The starting design is a minibinder that lays its first and third helices against a GINS subunit domain-containing protein from Nitrososphaerota.

Target sequence: MKINELLQVYTIGYGVEDVKTVINHDFKINVSNVVMTGKQGEVINMPRWIAQTLESETHAEIQEQDMGIELTQSISKENFQGEELSHLEPDFYIKVKGYMARQSEKERDKLESLLNTLIRKRLGKLIPRANSMELTADLAKKLSIEERSLYNVIHKHSTEFLEQIFGDNK

Starting design: RRRRRLRRVIRKLIRLYKDFNLDDNLLNQLERLDSIYEDEDDDDDDYDDDDEFTEDDIEFLREAFRPLQREGGRRILREFNRAR

This is the structural model for those sequences.
Amino acid sequence: MKINELLQVYTIGYGVEDVKTVINHDFKINVSNVVMTGKQGEVINMPRWIAQTLESETHAEIQEQDMGIELTQSISKENFQGEELSHLEPDFYIKVKGYMARQSEKERDKLESLLNTLIRKRLGKLIPRANSMELTADLAKKLSIEERSLYNVIHKHSTEFLEQIFGDNK
Amino acid sequence: RRRRRLRRVIRKLIRLYKDFNLDDNLLNQLERLDSIYEDEDDDDDDYDDDDEFTEDDIEFLREAFRPLQREGGRRILREFNRAR
């Protein structure tokens, strides 16, 4: 329906999708209808919300790609594309924010700086386009869910502003 | 794609509800939502599949996920701490 609702689905998806998780100690537990077992050092794919729950109490550690590398690569691609927007996955910012929440304060500050750099570059391309034209399917493929929402909001308000100036409303 | 993303989320929630033996009423509602997409079996690449869901459906998915996070998480941690 609305893009904000789609963002909520992607957020739930992030929580329930499997992630590689390293187990910190041997365990065998029964949770309702499931028997879960693991050995110290074993890598188990499990839903992220479970992995995060275990990690918060140091029972496990999530193993995922360093998003600092992903941000740096995304910035480089964005610079290379000149005036065109480079491609971002729909859930890119969801993944970055989830990764940042797991990092130390020092590492989080570094990631925030990289994220701000990427966002500023992409907004410089996105906003002028949103002011002048409706979001096309080809452009939408290059935007995250949040960016698609922002694009449509900007376009709507820009159009309404122009109608106020040049249009006739009762 | 968008349809596959939403249906995959629904199916994952159904599995987790069964695994954790959560609320049967919510499970039945999740299964009803999943069944809505069974008859769209043409291999369409429709980029706006999510227009078939209402705002109420999306809010329901959020409400279905919240108990899983809270109660499921507490049960897992309790069993881990007991077994350690």

Both helices touch the target helix carrying Val9, Ile12 and Val16. The binder's Phe20 and Ile76 meet the target's Val31, Trp49 and Ile50, while its Phe80 lies against the target's Phe27, Ile29 and Leu54. All structures and binding effects here, however believable, are computed rather than measured. Changes are always to the binder, and the starting design is the first lead.

## Round 1

What happens with Arg62 to Val, Phe65 to Met, Glu79 to Tyr and Arg84 to Ala? The design comes out behind in the prediction. Val62 trades the target's Gln8 for Ile12, which Met65 no longer reaches. Tyr79 gains a hydrogen bond to the target's Asn30 backbone, and Ala84 makes no lasting contact. No single change can be blamed.

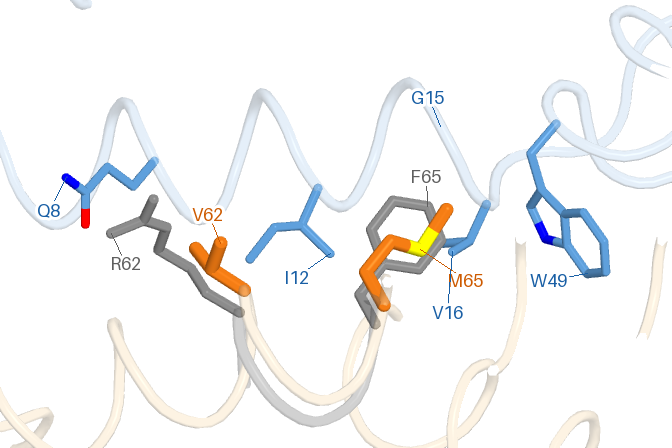
Phe65 to Met and Arg62 to Val near target Gln8, Ile12 and Trp49, with old side chains gray, new ones orange and target residues blue. Only one of the repeated predictions is pictured each time, with dashes for its possible hydrogen bonds; the text goes by what most predictions agree on, which may be fewer bonds.

## Round 2

How do Asp19 to Ser, Phe20 to Leu, Leu68 to Val and Ala83 to Thr fare? A far weaker binder is expected, with no reliable placement on the target. Phe20 and Leu68 both touched the target's Trp49, so shrinking them may leave its ring poorly covered.

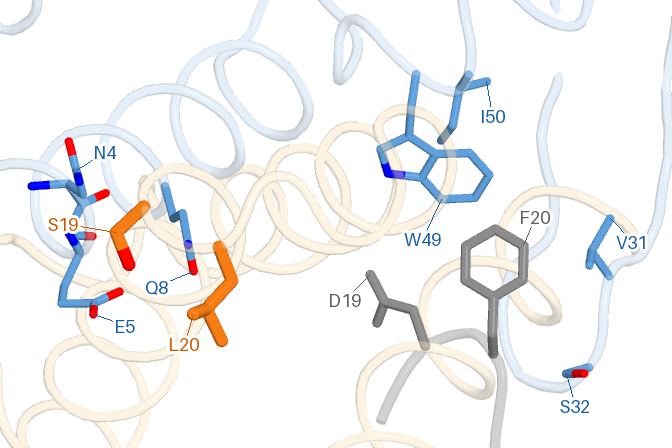
Phe20 to Leu and Asp19 to Ser, overlaid on the earlier pose, near target Val31, Ser32 and Trp49.

## Round 3

What about Arg75 to Thr and Asn81 to Leu? The pair falls far behind in the prediction, and its position becomes uncertain. Asn81 had no stable contact, but Arg75 hydrogen-bonded to the target's Ser32, which the shorter threonine may not reach.

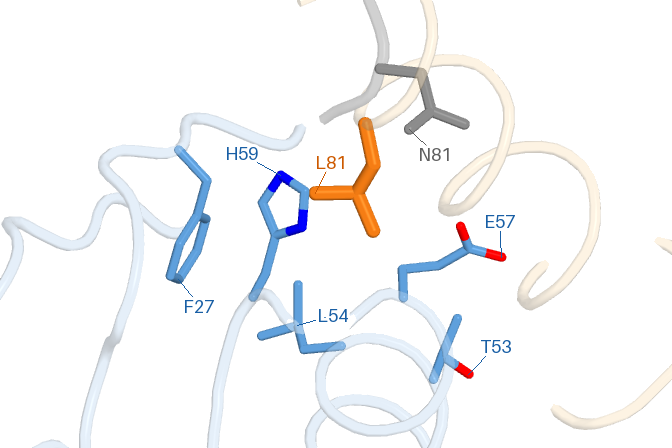
Asn81 to Leu near target Thr53, Glu57 and His59.

## Round 4

Where do Arg2 to Tyr, Arg62 to Val and Glu79 to His leave the design? It is expected to bind far more weakly and cannot be placed with confidence. The old side chains lay against the target's Leu6, Gln8, and Ile29 and Val31, respectively; which loss matters is unclear.

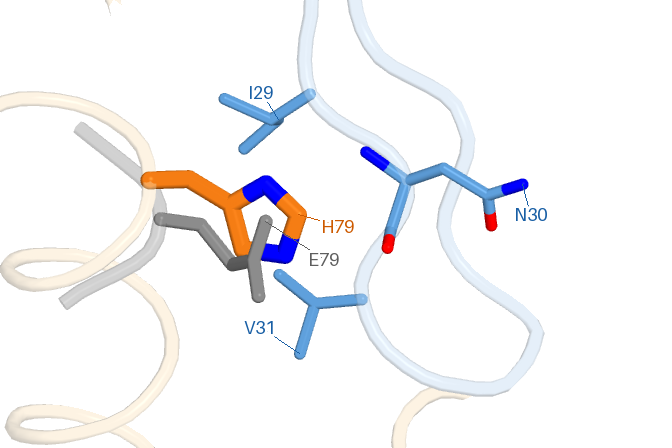
Glu79 to His beside target Ile29, Asn30 and Val31.

## Round 5

What follows from Lys12 to Arg and Leu68 to Ser? The prediction puts the variant far behind, without a dependable pose. Arginine preserves the charge that paired with the target's Asp18, so suspicion falls more on small, polar serine replacing a hydrophobic partner of the target's Trp49.

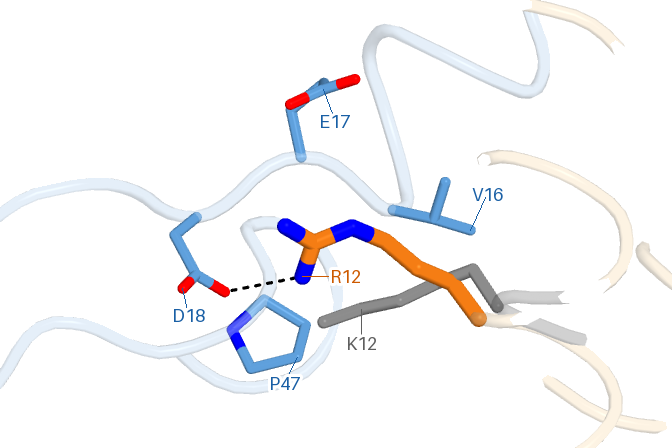
Lys12 to Arg near target Val16, Glu17 and Asp18.

## Round 6

How does the design take Arg62 to Glu, Gly72 to Gln and Glu79 to Phe? It is expected to be a much weaker binder, with no settled fit. Charge reverses beside the target's Gln8, and bulk is added near its Trp49 and Ile29. Any of these could disturb the interface.

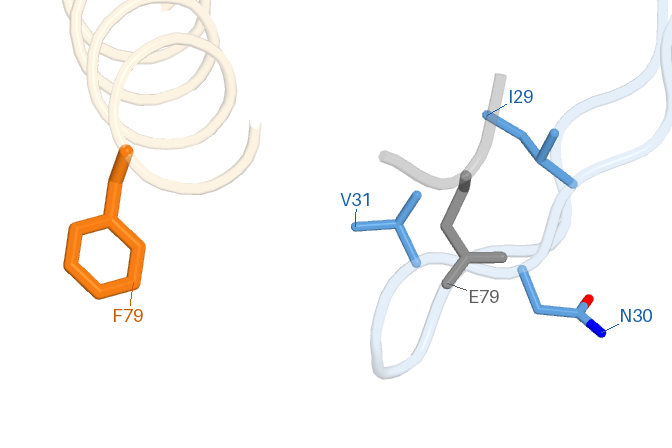
Glu79 to Phe, overlaid on the earlier pose, beside target Ile29, Asn30 and Val31.

## Round 7

What comes of Glu55 to Ala, Phe65 to Glu and Glu79 to Arg? They land far behind in the prediction, leaving the pose in doubt. Alanine removes a negative charge near the target's Glu5, but Glu65 puts one where a ring met the target's Ile12, Val16 and Trp49. Burying charge there is probably costly.

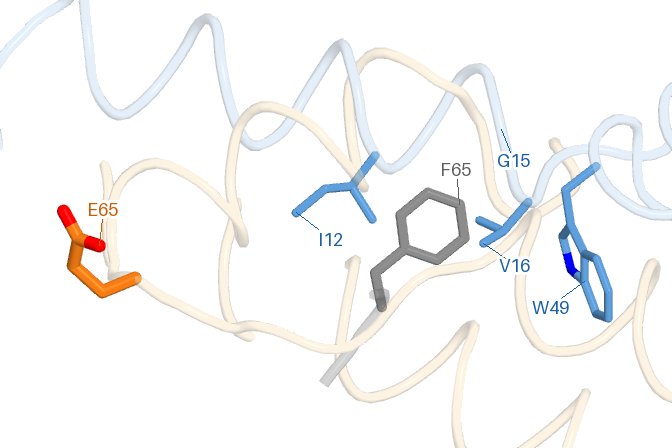
Phe65 to Glu, overlaid on the earlier pose, near target Ile12, Val16 and Trp49.

## Round 8

And Asp50 to Thr, Ile58 to Val and Phe65 to Tyr? This design comes out ahead in the prediction and becomes the current lead. Thr50 exchanges a backbone hydrogen bond with the target's Met1 for contact with Leu6, and Val58 adds the target's Val9. Tyr65 keeps the target's Ile12 and Val16 but leaves Gly15 and Trp49. Better packing along this helix may explain the shared gain.

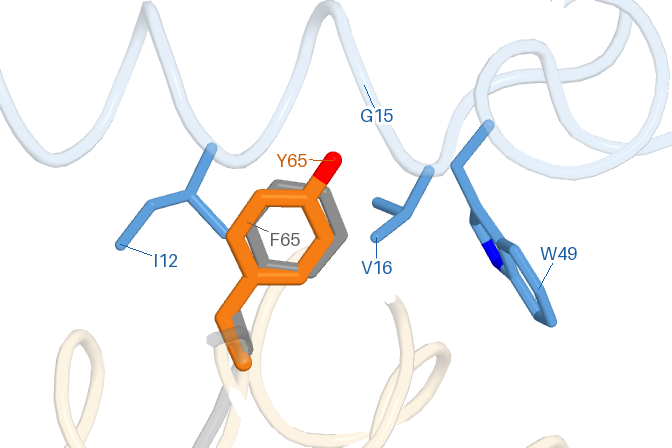
Phe65 to Tyr near target Ile12, Gly15, Val16 and Trp49.

## Round 9

What do Arg62 to Gln and Ala83 to Ser bring? A stronger binder is expected, and both changes join the current lead. Gln62 stays against the target's Gln8 and now hydrogen-bonds to it. Where alanine had no lasting contact, Ser83 touches the target's Phe27 and bonds to its Lys28 backbone. Both neutral polar groups seem well placed.

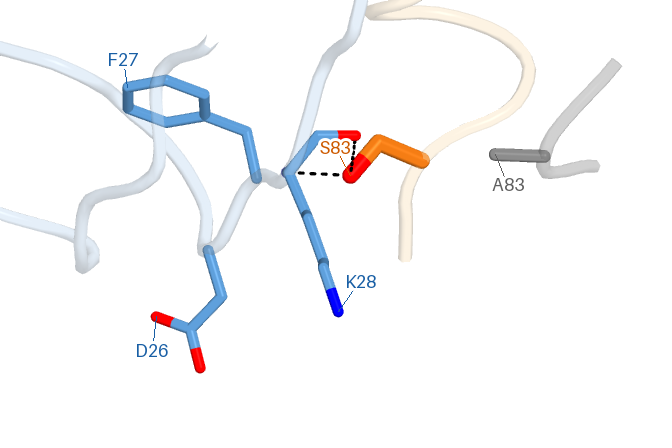
Ala83 to Ser beside target Asp26, Phe27 and Lys28.

## Round 10

How do Asp49 to Tyr, Tyr65 to Phe and Phe80 to Val compare? They finish behind the current lead in the prediction. Position 49 stays out of steady contact, Phe65 regains the target's Gly15 and Trp49, and Val80 loses the target's Leu54. The binder's Leu16 and Gln69 lose interactions with that tryptophan, but the contacts reveal no clear culprit.

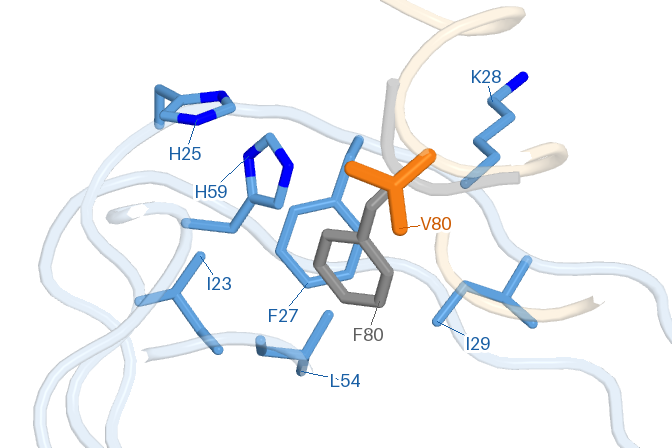
Phe80 to Val near target Phe27, Ile29, Leu54 and His59.

## Round 11

What is the effect of Leu6 to Gln and Phe53 to Leu? The variant is expected to be a stronger binder and takes over as the current lead. Leu6 had rested on the target's Val9, and Phe53 on its Glu5 and Leu6; their replacements only graze the target. The binder's Leu13 now reaches the target's Ile12, though this hardly explains the gain.

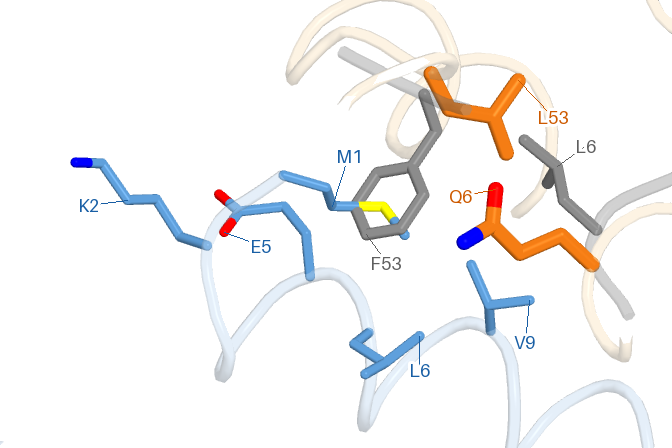
Phe53 to Leu and Leu6 to Gln near target Met1, Glu5, Leu6 and Val9.

## Round 12

What if Lys12 to Gly, Leu68 to Ile and Phe80 to Asn come together? The design drops far behind in the prediction, with no trustworthy pose. Glycine cannot form the salt bridge to the target's Asp18 and may loosen the helix. Isoleucine alters the shape facing the target's Trp49, and polar asparagine seems ill suited to its Phe27 and Ile29.

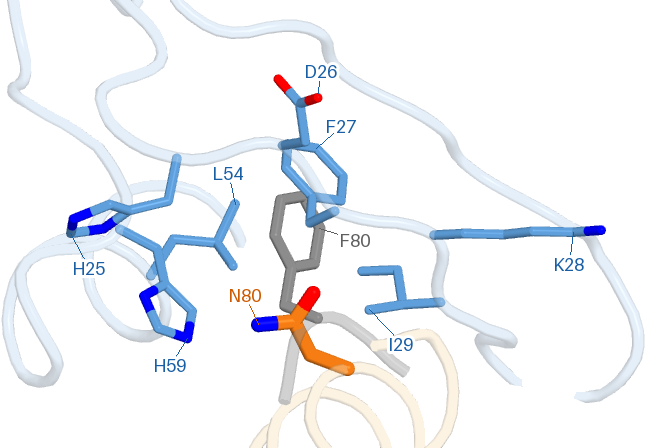
Phe80 to Asn near target Phe27, Ile29, Leu54 and His59.

## Round 13

Do Asp51 to Asn, Leu77 to Ile and Asn81 to Arg make a difference? They come out about level in the prediction and are not kept. Position 51 remains without stable contact, while Ile77 adds the target's Leu54 and His59. Arg81 swaps a hydrogen bond to that histidine for a salt bridge with the target's Glu57, perhaps an even trade.

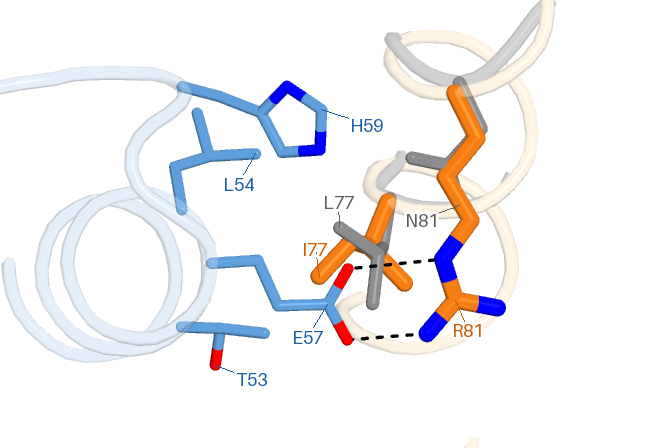
Leu77 to Ile and Asn81 to Arg near target Thr53, Leu54, Glu57 and His59.

## Round 14

How about Tyr47 to Arg and Gln69 to Leu? Expected binding is far weaker, and the placement is unreliable. Tyr47 had lain on the target's Leu135, Ala137 and Ala140, a nonpolar patch that may disfavor arginine. Gln69 touched the target's Trp49, so either change could be responsible.

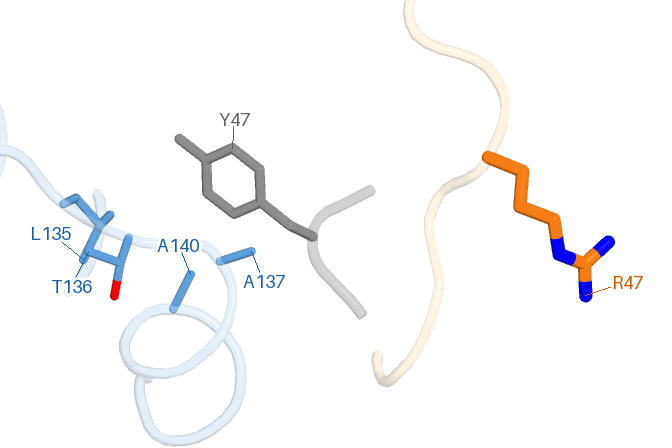
Tyr47 to Arg, overlaid on the earlier pose, near target Leu135, Ala137 and Ala140.

## Round 15

What results from Arg5 to His, Leu16 to Phe, Asp49 to Tyr and Phe80 to Val? The set pulls ahead in the prediction and becomes the current lead. His5 gives up a salt bridge to the target's Asp91 but adds Val9 alongside Tyr10. Phe16 keeps the target's Val16 and Trp49 and adds Pro47, a good partner for an aromatic ring. Tyr49 only brushes the target, and Val80 retains its Phe27, Ile29 and His59. Those two changes also appeared in round 10, so the accompanying residues seem to decide the outcome.

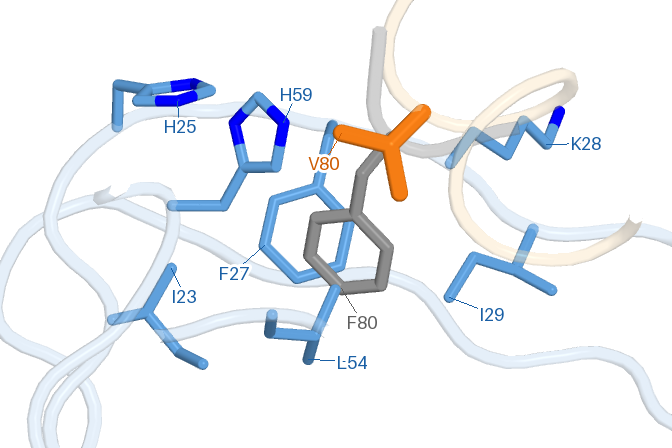
Phe80 to Val among target Ile23, Phe27, Ile29, Leu54 and His59.

## Round 16

Where do Lys18 to Tyr and Val80 to Asn lead? The pair is expected to make a far weaker binder. Tyr18 preserves the backbone hydrogen bond to the target's Asn33. Asn80 bonds to the target's His59 but leaves Phe27, while the binder's Glu79 and Asn81 lose their hydrogen bonds. Together with round 12, this suggests position 80 needs a nonpolar side chain.

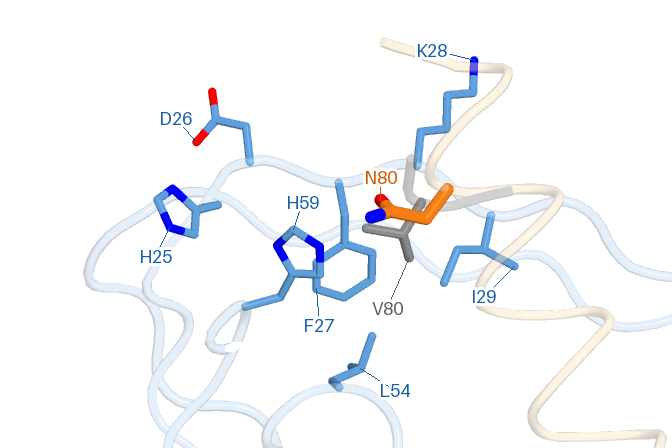
Val80 to Asn near target Phe27, Ile29 and His59.

## What the predictions favor

The best design is that of round 15, which also carries the changes from rounds 8, 9 and 11. It is expected to be a far stronger binder than the start, and its modelled interface is confident.

Final design: RRRRHQRRVIRKLIRFYKDFNLDDNLLNQLERLDSIYEDEDDDDDDYDYTDELTEDDVEFLQEAYRPLQREGGRRILREVNRSR

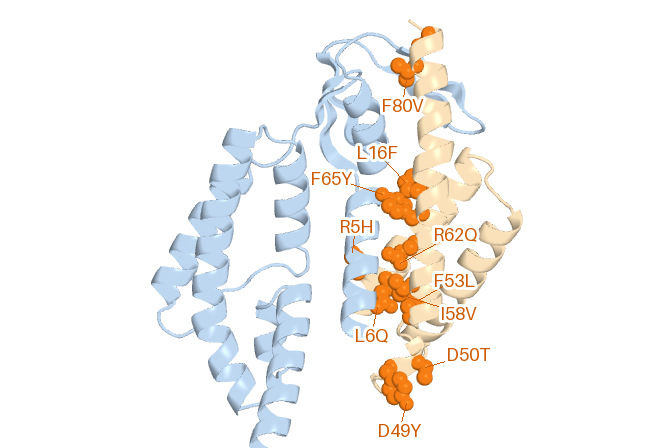
The final complex, with the target pale blue, the binder pale orange and side chains that differ from the start as orange spheres.

Since changes came in groups, lessons about single positions are inferences. The predictions favor a hydrophobic center over the target's Ile12, Val16, Val31 and Trp49, supplied by aromatic rings at binder positions 16, 20 and 65, with Leu68 and Ile76. Binder position 80 suits a nonpolar residue, Phe or Val depending on the rest of the design, against the target's Phe27 and Ile29.

Around these, they favor hydrogen bonds from the binder's Gln62, Ser83, Arg75 and Glu79 to the target's Gln8, Lys28 backbone, Ser32 and Asn30 backbone, respectively. In the binder, they argue against a charge at 65, asparagine at 80 and a smaller side chain at 20, and every design that replaced Leu68 or Glu79 fell behind.